# Fitting a helical minibinder to an acidic phosphatase surface

An acidic protein surface poses a difficult problem: its carboxylates are well hydrated, and a binder has to compensate for any water it displaces. This site, on a protein phosphatase from Gammaproteobacteria, mixed glutamates and aspartates with exposed backbone and a few hydrophobic side chains.

Target sequence: MEHPFDYLELNTGTLMFTPCPGTKDASLSDSIGQLKAAGAAAVITLMPTHELEQNDVAHIGVICEELGLEWYQLPIEDDCAPEQAFETAFADDKTAILALLQAGKKVAIHCKGGSGRTGLVAAILMTQLGYDKTEAQALVQQLRPKTLCHPVHQSYFATFKG

Starting minibinder, 85 residues: NEDEERRARFRRIIRQLRQYQKAVHYSPRIQRFYRRLLVRIRALIRQMPPEQYPEAAAALREIREQVRDHPELARMIERIIRRLQ

Here is the predicted structure of the unmutated complex.
Amino acid sequence: MEHPFDYLELNTGTLMFTPCPGTKDASLSDSIGQLKAAGAAAVITLMPTHELEQNDVAHIGVICEELGLEWYQLPIEDDCAPEQAFETAFADDKTAILALLQAGKKVAIHCKGGSGRTGLVAAILMTQLGYDKTEAQALVQQLRPKTLCHPVHQSYFATFKG
Amino acid sequence: NEDEERRARFRRIIRQLRQYQKAVHYSPRIQRFYRRLLVRIRALIRQMPPEQYPEAAAALREIREQVRDHPELARMIERIIRRLQ
């Protein structure tokens, strides 16, 4: 069974937008294996641990480690702006994530559906790679038209400083 | 700055271990995962500057308590903590 994803090609590197591995037709292991086979060097999970548990995919980090993928968790509560848990994790992990993209690697990003929170963080990462906010938003919305439709995401992105 | 990058990698690994603190008690897969991550921590602390030792030791003492019923993991962590004293 296939796990869906879409590429967003950047000037250097690639983001892979994808819904939560293991919540579609493919198992968690098969989903991560398919992302790896498609070229992912890392997986960014935007779901808090309680949300991963609710979807029976809390062992996603274990599977990434077993398959040799870097795993980053940057948790954002669904329908909320990023809060302290995101800020702490992003401060720690931003440099490593950007280094992968700058080296031309592919990095998978997911939340539950692969759109709202996924698009927000993708746009944020793009601004850290030199895209202006309008350009980043437009490119992400071509793949995920509903990105930044949520007012709290719009407000967070508008004031994001890095 | 390589020291700050290593510190960030250390913190990420600690967050991963904390996430699985319940499952480590009953899952051999999670116990193997812990062992792999502790090997990575051991490598990181070899290059850790001493000003980072108190934070690192405190985090590792917390993890050691979580796995006290697994002597292999507890001994690995104890050896790492001793390097930070």

A script chose the mutations, applying each round's changes to the best design so far, called the parent. All structures and binding effects were computed, and would need confirming by experiment.

## Round 1: Q19A+F33Y

Gln19, in the binder's first helix, lay against target Thr49 and Trp71. Phe33, in its second helix, covered target Gly61, Val62 and Glu65. The likely effect of Q19A+F33Y was that predicted binding got neither stronger nor weaker, and the starting design remained the parent.

Binder Ala19 only grazed target Thr49 and Gln73, while Tyr33 kept the old ring's neighbours. Preserved aromatic packing may explain the tolerance, although opposing effects could have cancelled.

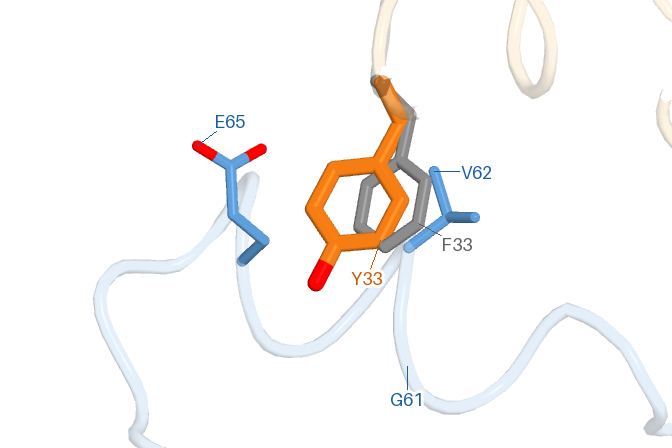
F33Y, with the old side chain in gray, the new one in orange, and target Gly61, Val62 and Glu65 in blue. The close-ups each come from a single predicted structure, whose polar contacts are dashed; the description keeps to bonds found in a majority of the models.

## Round 2: Q19E

Binder Gln19, beside target Thr49 and Trp71, became the similarly shaped but acidic glutamate. Q19E was predicted to weaken affinity greatly and was dropped.

Glu19 hydrogen-bonded to target Thr49 but left Trp71. Binder Gln16 also lost its bond to the target Trp71 backbone, and binder Tyr20 lost some packing. Adding negative charge against an acidic surface probably cost more than the new bond returned.

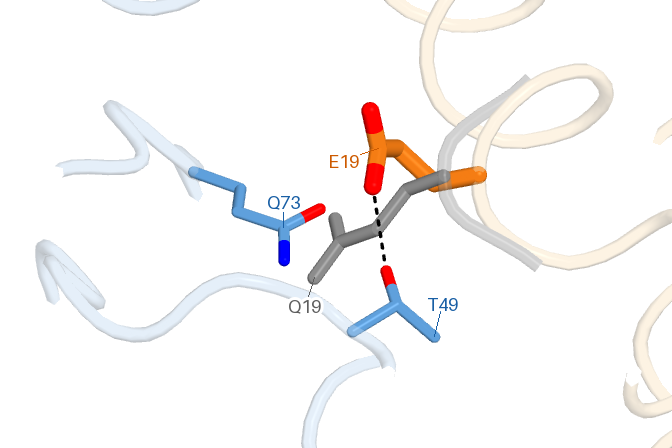
Q19E near target Thr49 and Gln73, with the old binder laid onto the new pose.

## Round 3: R40Y

Arg40, in the binder's second helix, formed a salt bridge with target Glu65. With R40Y, predicted affinity diminished versus the parent, which stayed in place.

Tyr40 hardly reached the glutamate, and binder Tyr20 shifted its contacts away from target Ala58 and His59. Loss of the charge pair was the simplest explanation.

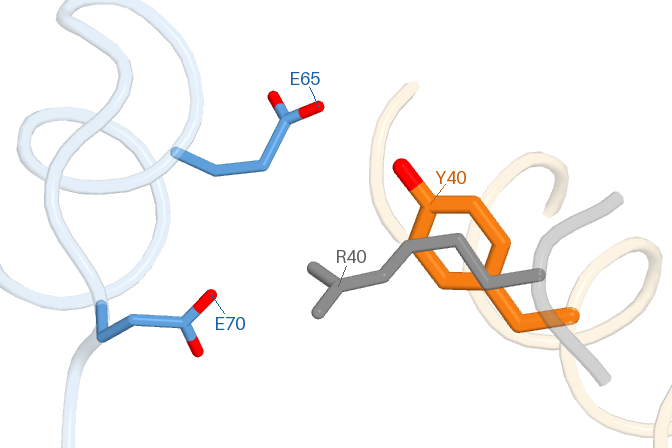
R40Y beside target Glu65 and Glu70.

## Round 4: R40K

The same binder arginine, paired with target Glu65, was changed to lysine. Carrying R40K, the binder was improved in modelled binding and became the parent.

Lys40 kept the salt bridge. Its more compact charged group may have suited the geometry, but the contacts did not explain the gain.

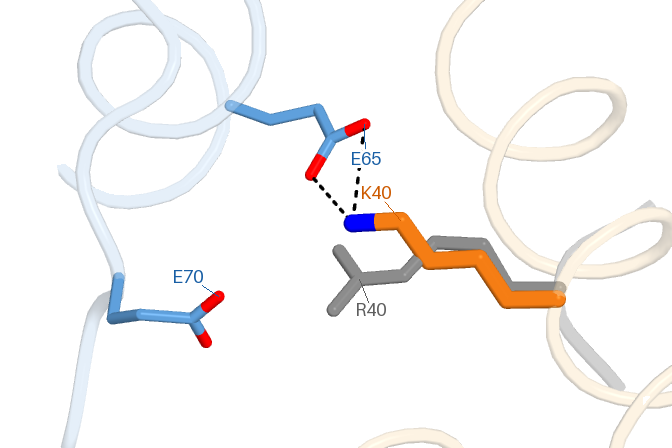
R40K beside target Glu65 and Glu70.

## Round 5: E5S+F33Y

Glu5, early in the binder's first helix, rested on target Thr95, and binder Phe33 on target Gly61, Val62 and Glu65. The expected effect of E5S+F33Y was little change in binding, so neither mutation was kept.

Ser5 made no lasting target contact, and Tyr33 again packed as phenylalanine had. Binder Arg12 added contacts with target Asp93 and the Trp71 backbone. The peripheral contact with target Thr95 appeared dispensable in this combination.

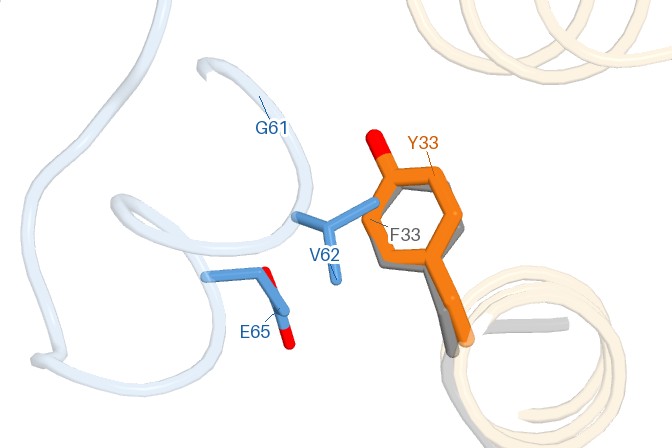
F33Y against target Gly61, Val62 and Glu65.

## Round 6: Q16N+I30V

Gln16, in the binder's first helix, lay against target Trp71 and hydrogen-bonded to its backbone, while Ile30, in the second, brushed target Val62. Q16N+I30V, which removed a carbon from each, was predicted to improve affinity and was carried forward.

Asn16 still met target Trp71 but lost the bond, and Val30 lightly touched target His59 and Val62. Binder Arg12 now bonded to the Trp71 backbone and leaned on target Asp93, while binder Gln19 bonded to target Thr49. Shorter side chains may have let their neighbours settle, though neither mutation was tested alone.

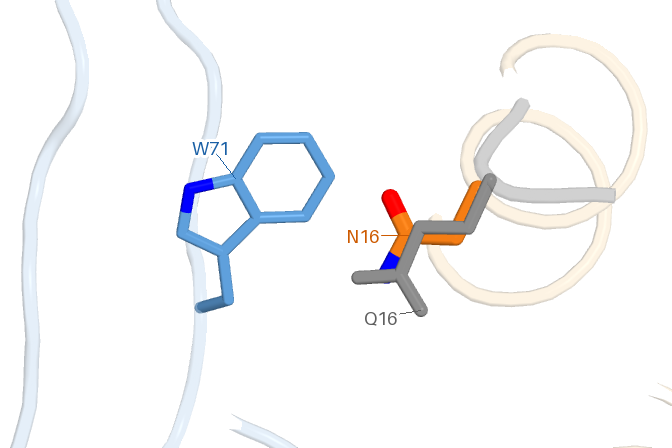
Q16N next to target Trp71.

## Round 7: R12Y+F33V

Arg12, in the binder's first helix, bridged target Glu70 and Asp93, bonded to the Trp71 backbone and lay against Tyr72. Binder Phe33 covered target Val62 and Glu65. With R12Y+F33V, computed affinity fell far below the parent's, and the pair was discarded.

The variant could not be placed reliably on the target. Tyrosine lacks the charge to pair with carboxylates, and valine offers less surface than phenylalanine, so either could have been responsible.

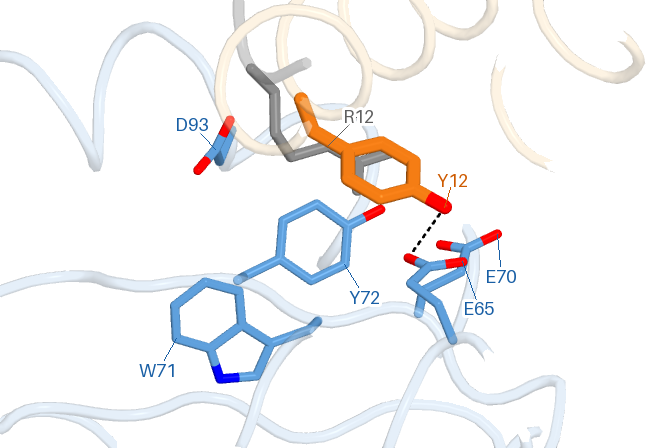
R12Y with target Glu65, Glu70, Trp71, Tyr72 and Asp93.

## Round 8: R15F

Binder Arg15, a helical turn beyond Arg12, lay over target Ala89 and formed salt bridges with Asp92 and Asp93. Carrying R15F, the binder was severely impaired in predicted binding, and the parent stood.

No dependable bound arrangement emerged. A phenyl ring would presumably displace water from the aspartates without balancing their charge.

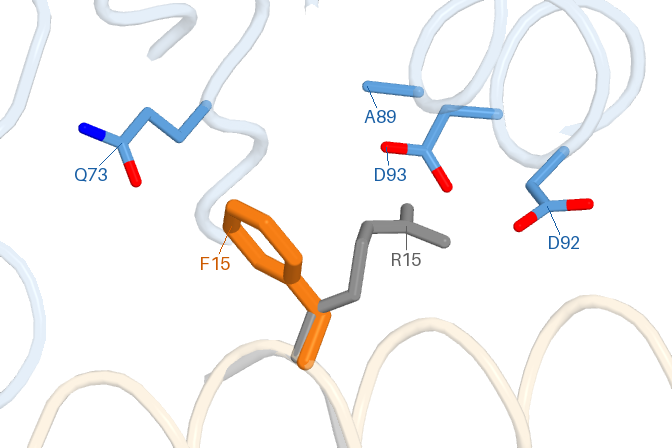
R15F laid onto the earlier design's pose, near target Gln73, Ala89, Asp92 and Asp93.

## Round 9: Y20R

Tyr20, in the binder's first helix, hydrogen-bonded to the backbone of target Ala58 and Gly61 and nestled against them and Val62. The predicted effect of Y20R was much weaker binding, so tyrosine stayed.

Arg20 touched target Ala58, His59 and Val62 and kept the Ala58 bond, but not the one to Gly61. Binder Gln19 also lost its bond to target Thr49. This patch seemed to suit a rigid, hydroxyl-bearing ring better than a flexible cation.

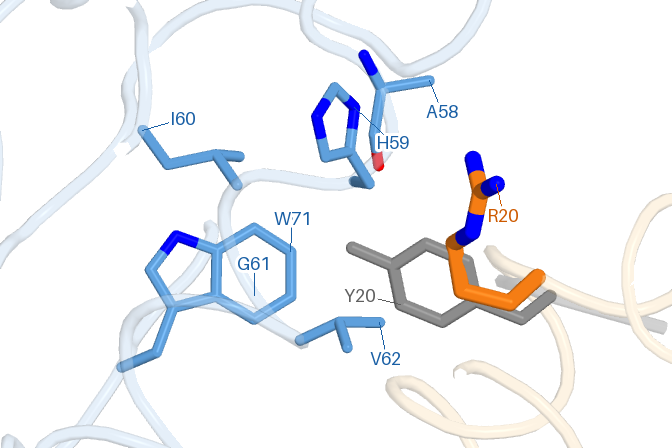
Y20R beside target Ala58 through Val62 and Trp71.

## Round 10: Q19N+L37F

Binder Gln19 hydrogen-bonded to target Thr49, and Leu37, in the binder's second helix, skimmed target Glu65. Q19N+L37F was predicted to weaken affinity sharply and was not kept.

Asn19 bonded to target Thr49 and Gln73, and Phe37 pressed against target Glu65, so lost contacts did not explain the result. The ring may have shielded the carboxylate from water, but the mutations' effects could not be separated.

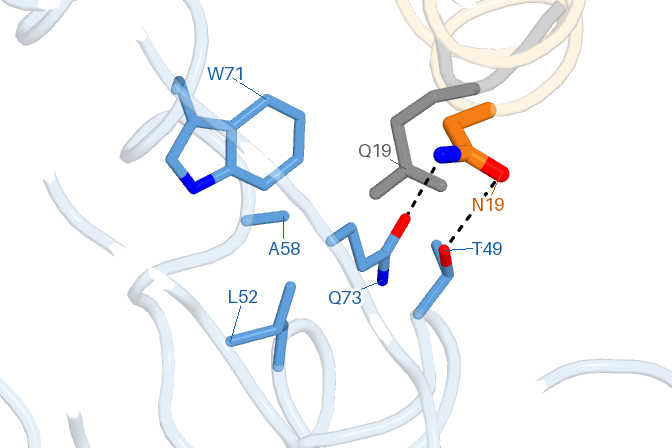
Q19N among target Thr49, Leu52, Ala58, Trp71 and Gln73.

## Round 11: Q19A+R36A

Binder Gln19 bonded to target Thr49. Arg36, in the binder's second helix, held target Glu65 through packing, a salt bridge and a backbone hydrogen bond. With Q19A+R36A, predicted affinity was roughly retained, and the parent stayed.

Both alanines made only faint contact, while binder Tyr20 gained packing with target Trp71, and binder Phe33 with target Gly61. These gains may have offset the losses, or binder Lys40 may have been enough to balance Glu65's charge.

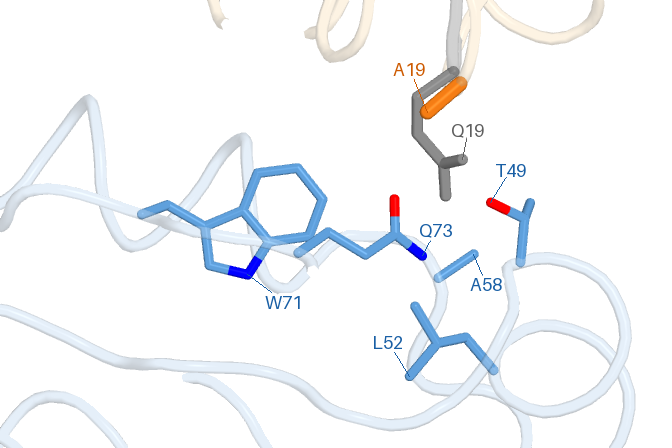
Q19A among target Thr49, Leu52, Ala58, Trp71 and Gln73.

## Round 12: L37D+K40P

Binder Leu37 just reached target Glu65, with which binder Lys40 formed a salt bridge. Carrying L37D+K40P, the binder was greatly impaired in modelled binding and was set aside.

Its position on the target was uncertain. Aspartate could have repelled the glutamate, while proline removed a positive charge and may have distorted the helix.

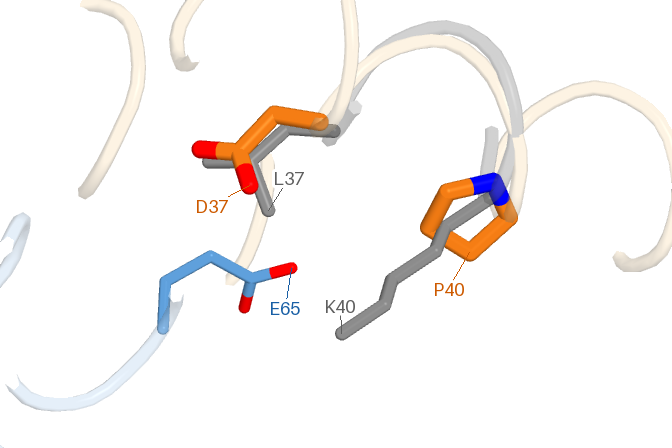
L37D+K40P laid onto the earlier design's pose, beside target Glu65.

## Round 13: Q19R

Binder Gln19, still bonded to target Thr49, became arginine. The computed effect of Q19R was weaker binding, and it was dropped.

Arg19 left target Thr49 to lie against Trp71 and Gln73, hydrogen-bonding to the latter. Since glutamate had also fared poorly, this locally uncharged patch probably accommodated neither charge well.

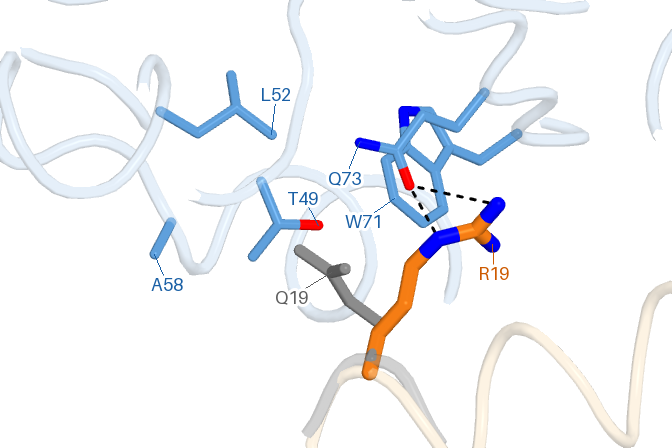
Q19R among target Thr49, Leu52, Ala58, Trp71 and Gln73.

## Round 14: Q19A+L37N

In the parent, Gln19 bonded to target Thr49 and Leu37 grazed target Glu65. Q19A+L37N was predicted to improve affinity, and this variant became the parent.

Ala19 made little contact, while Asn37 hydrogen-bonded to target Glu65. Binder Tyr20 gained contacts with target Trp71 and the Val62 backbone, and binder Arg29 reached target Ile63, although binder Arg12 lost its salt bridge to target Asp93. A neutral hydrogen-bond donor plausibly suited the carboxylate, and alanine may have made room for Tyr20. Q19A had brought no gain in earlier pairings, but L37N was never tried alone, so the credit belonged to the pair.

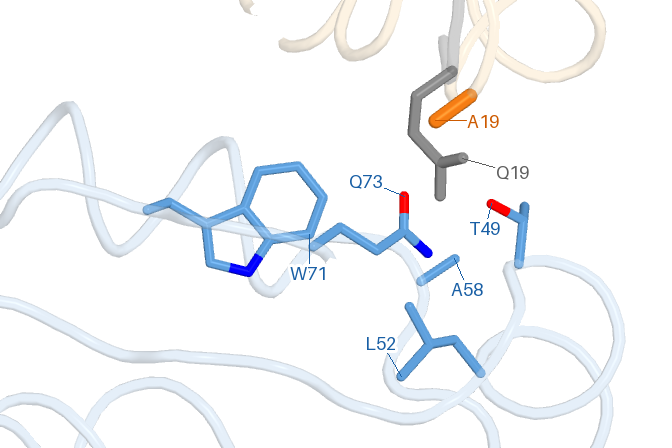
Q19A with target Thr49, Leu52, Ala58, Trp71 and Gln73.

## Round 15: R11Y+K40M

Arg11, in the binder's first helix, formed a salt bridge with target Asp92, as binder Lys40 did with target Glu65. With R11Y+K40M, computed affinity diminished greatly versus the parent, which was retained.

Tyr11 and Met40 scarcely met those partners, though binder Arg12 regained its bridge to target Asp93. Removing charge pairs at opposite ends of the interface was the probable cause, with each mutation's share unknown.

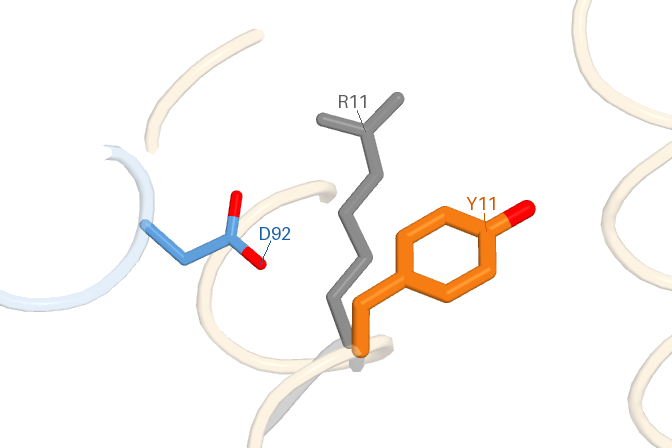
R11Y beside target Asp92.

## The resulting design

The best design came from round 14 and carried Q16N+Q19A+I30V+L37N+R40K. It was predicted to bind far better than the start, with a confidently modelled interface.

Final sequence: NEDEERRARFRRIIRNLRAYQKAVHYSPRVQRFYRRNLVKIRALIRQMPPEQYPEAAAALREIREQVRDHPELARMIERIIRRLQ

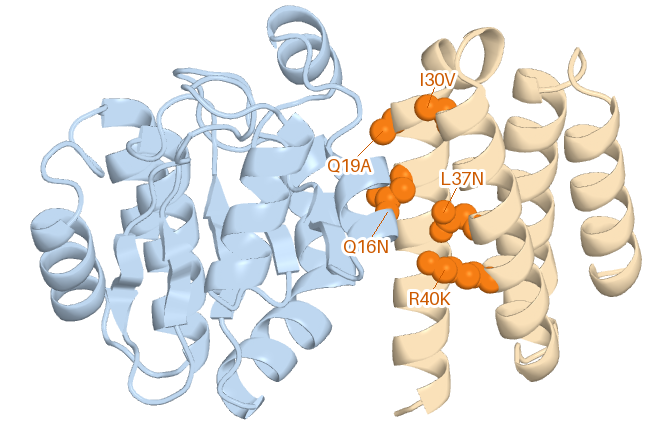
The whole final complex, with the target in pale blue, the binder in pale orange and side chains that differ from the start as orange spheres.

## What this target wants from a binder

The predictions favored positive side chains placed directly opposite target carboxylates. On the binder's first helix, Arg11, Arg12 and Arg15 served target Glu70, Asp92 and Asp93, with Arg15 the only one tested alone. On the second, lysine at position 40 outperformed arginine opposite target Glu65, and tyrosine did worse than either. Binder Arg29 paired with target Glu66 but was never varied, while binder Arg36 appeared replaceable.

Between the acidic patches, the models favored tyrosine at binder position 20, bonded to the target backbone, and accepted either phenylalanine or tyrosine at 33. Smaller binder residues were favored in pairs: Asn16 with Val30, and Ala19 with the hydrogen-bond donor Asn37.

The predictions argued against either charge at binder position 19, arginine at 20, and aromatic replacements for the cations at 15 and 40. On weaker evidence from paired mutations, they also discouraged tyrosine at 11 or 12, valine at 33, aspartate or phenylalanine at 37, and proline or methionine at 40. Extra contacts did not ensure better predicted binding, which seemed to depend more on matching each side chain to its local surroundings.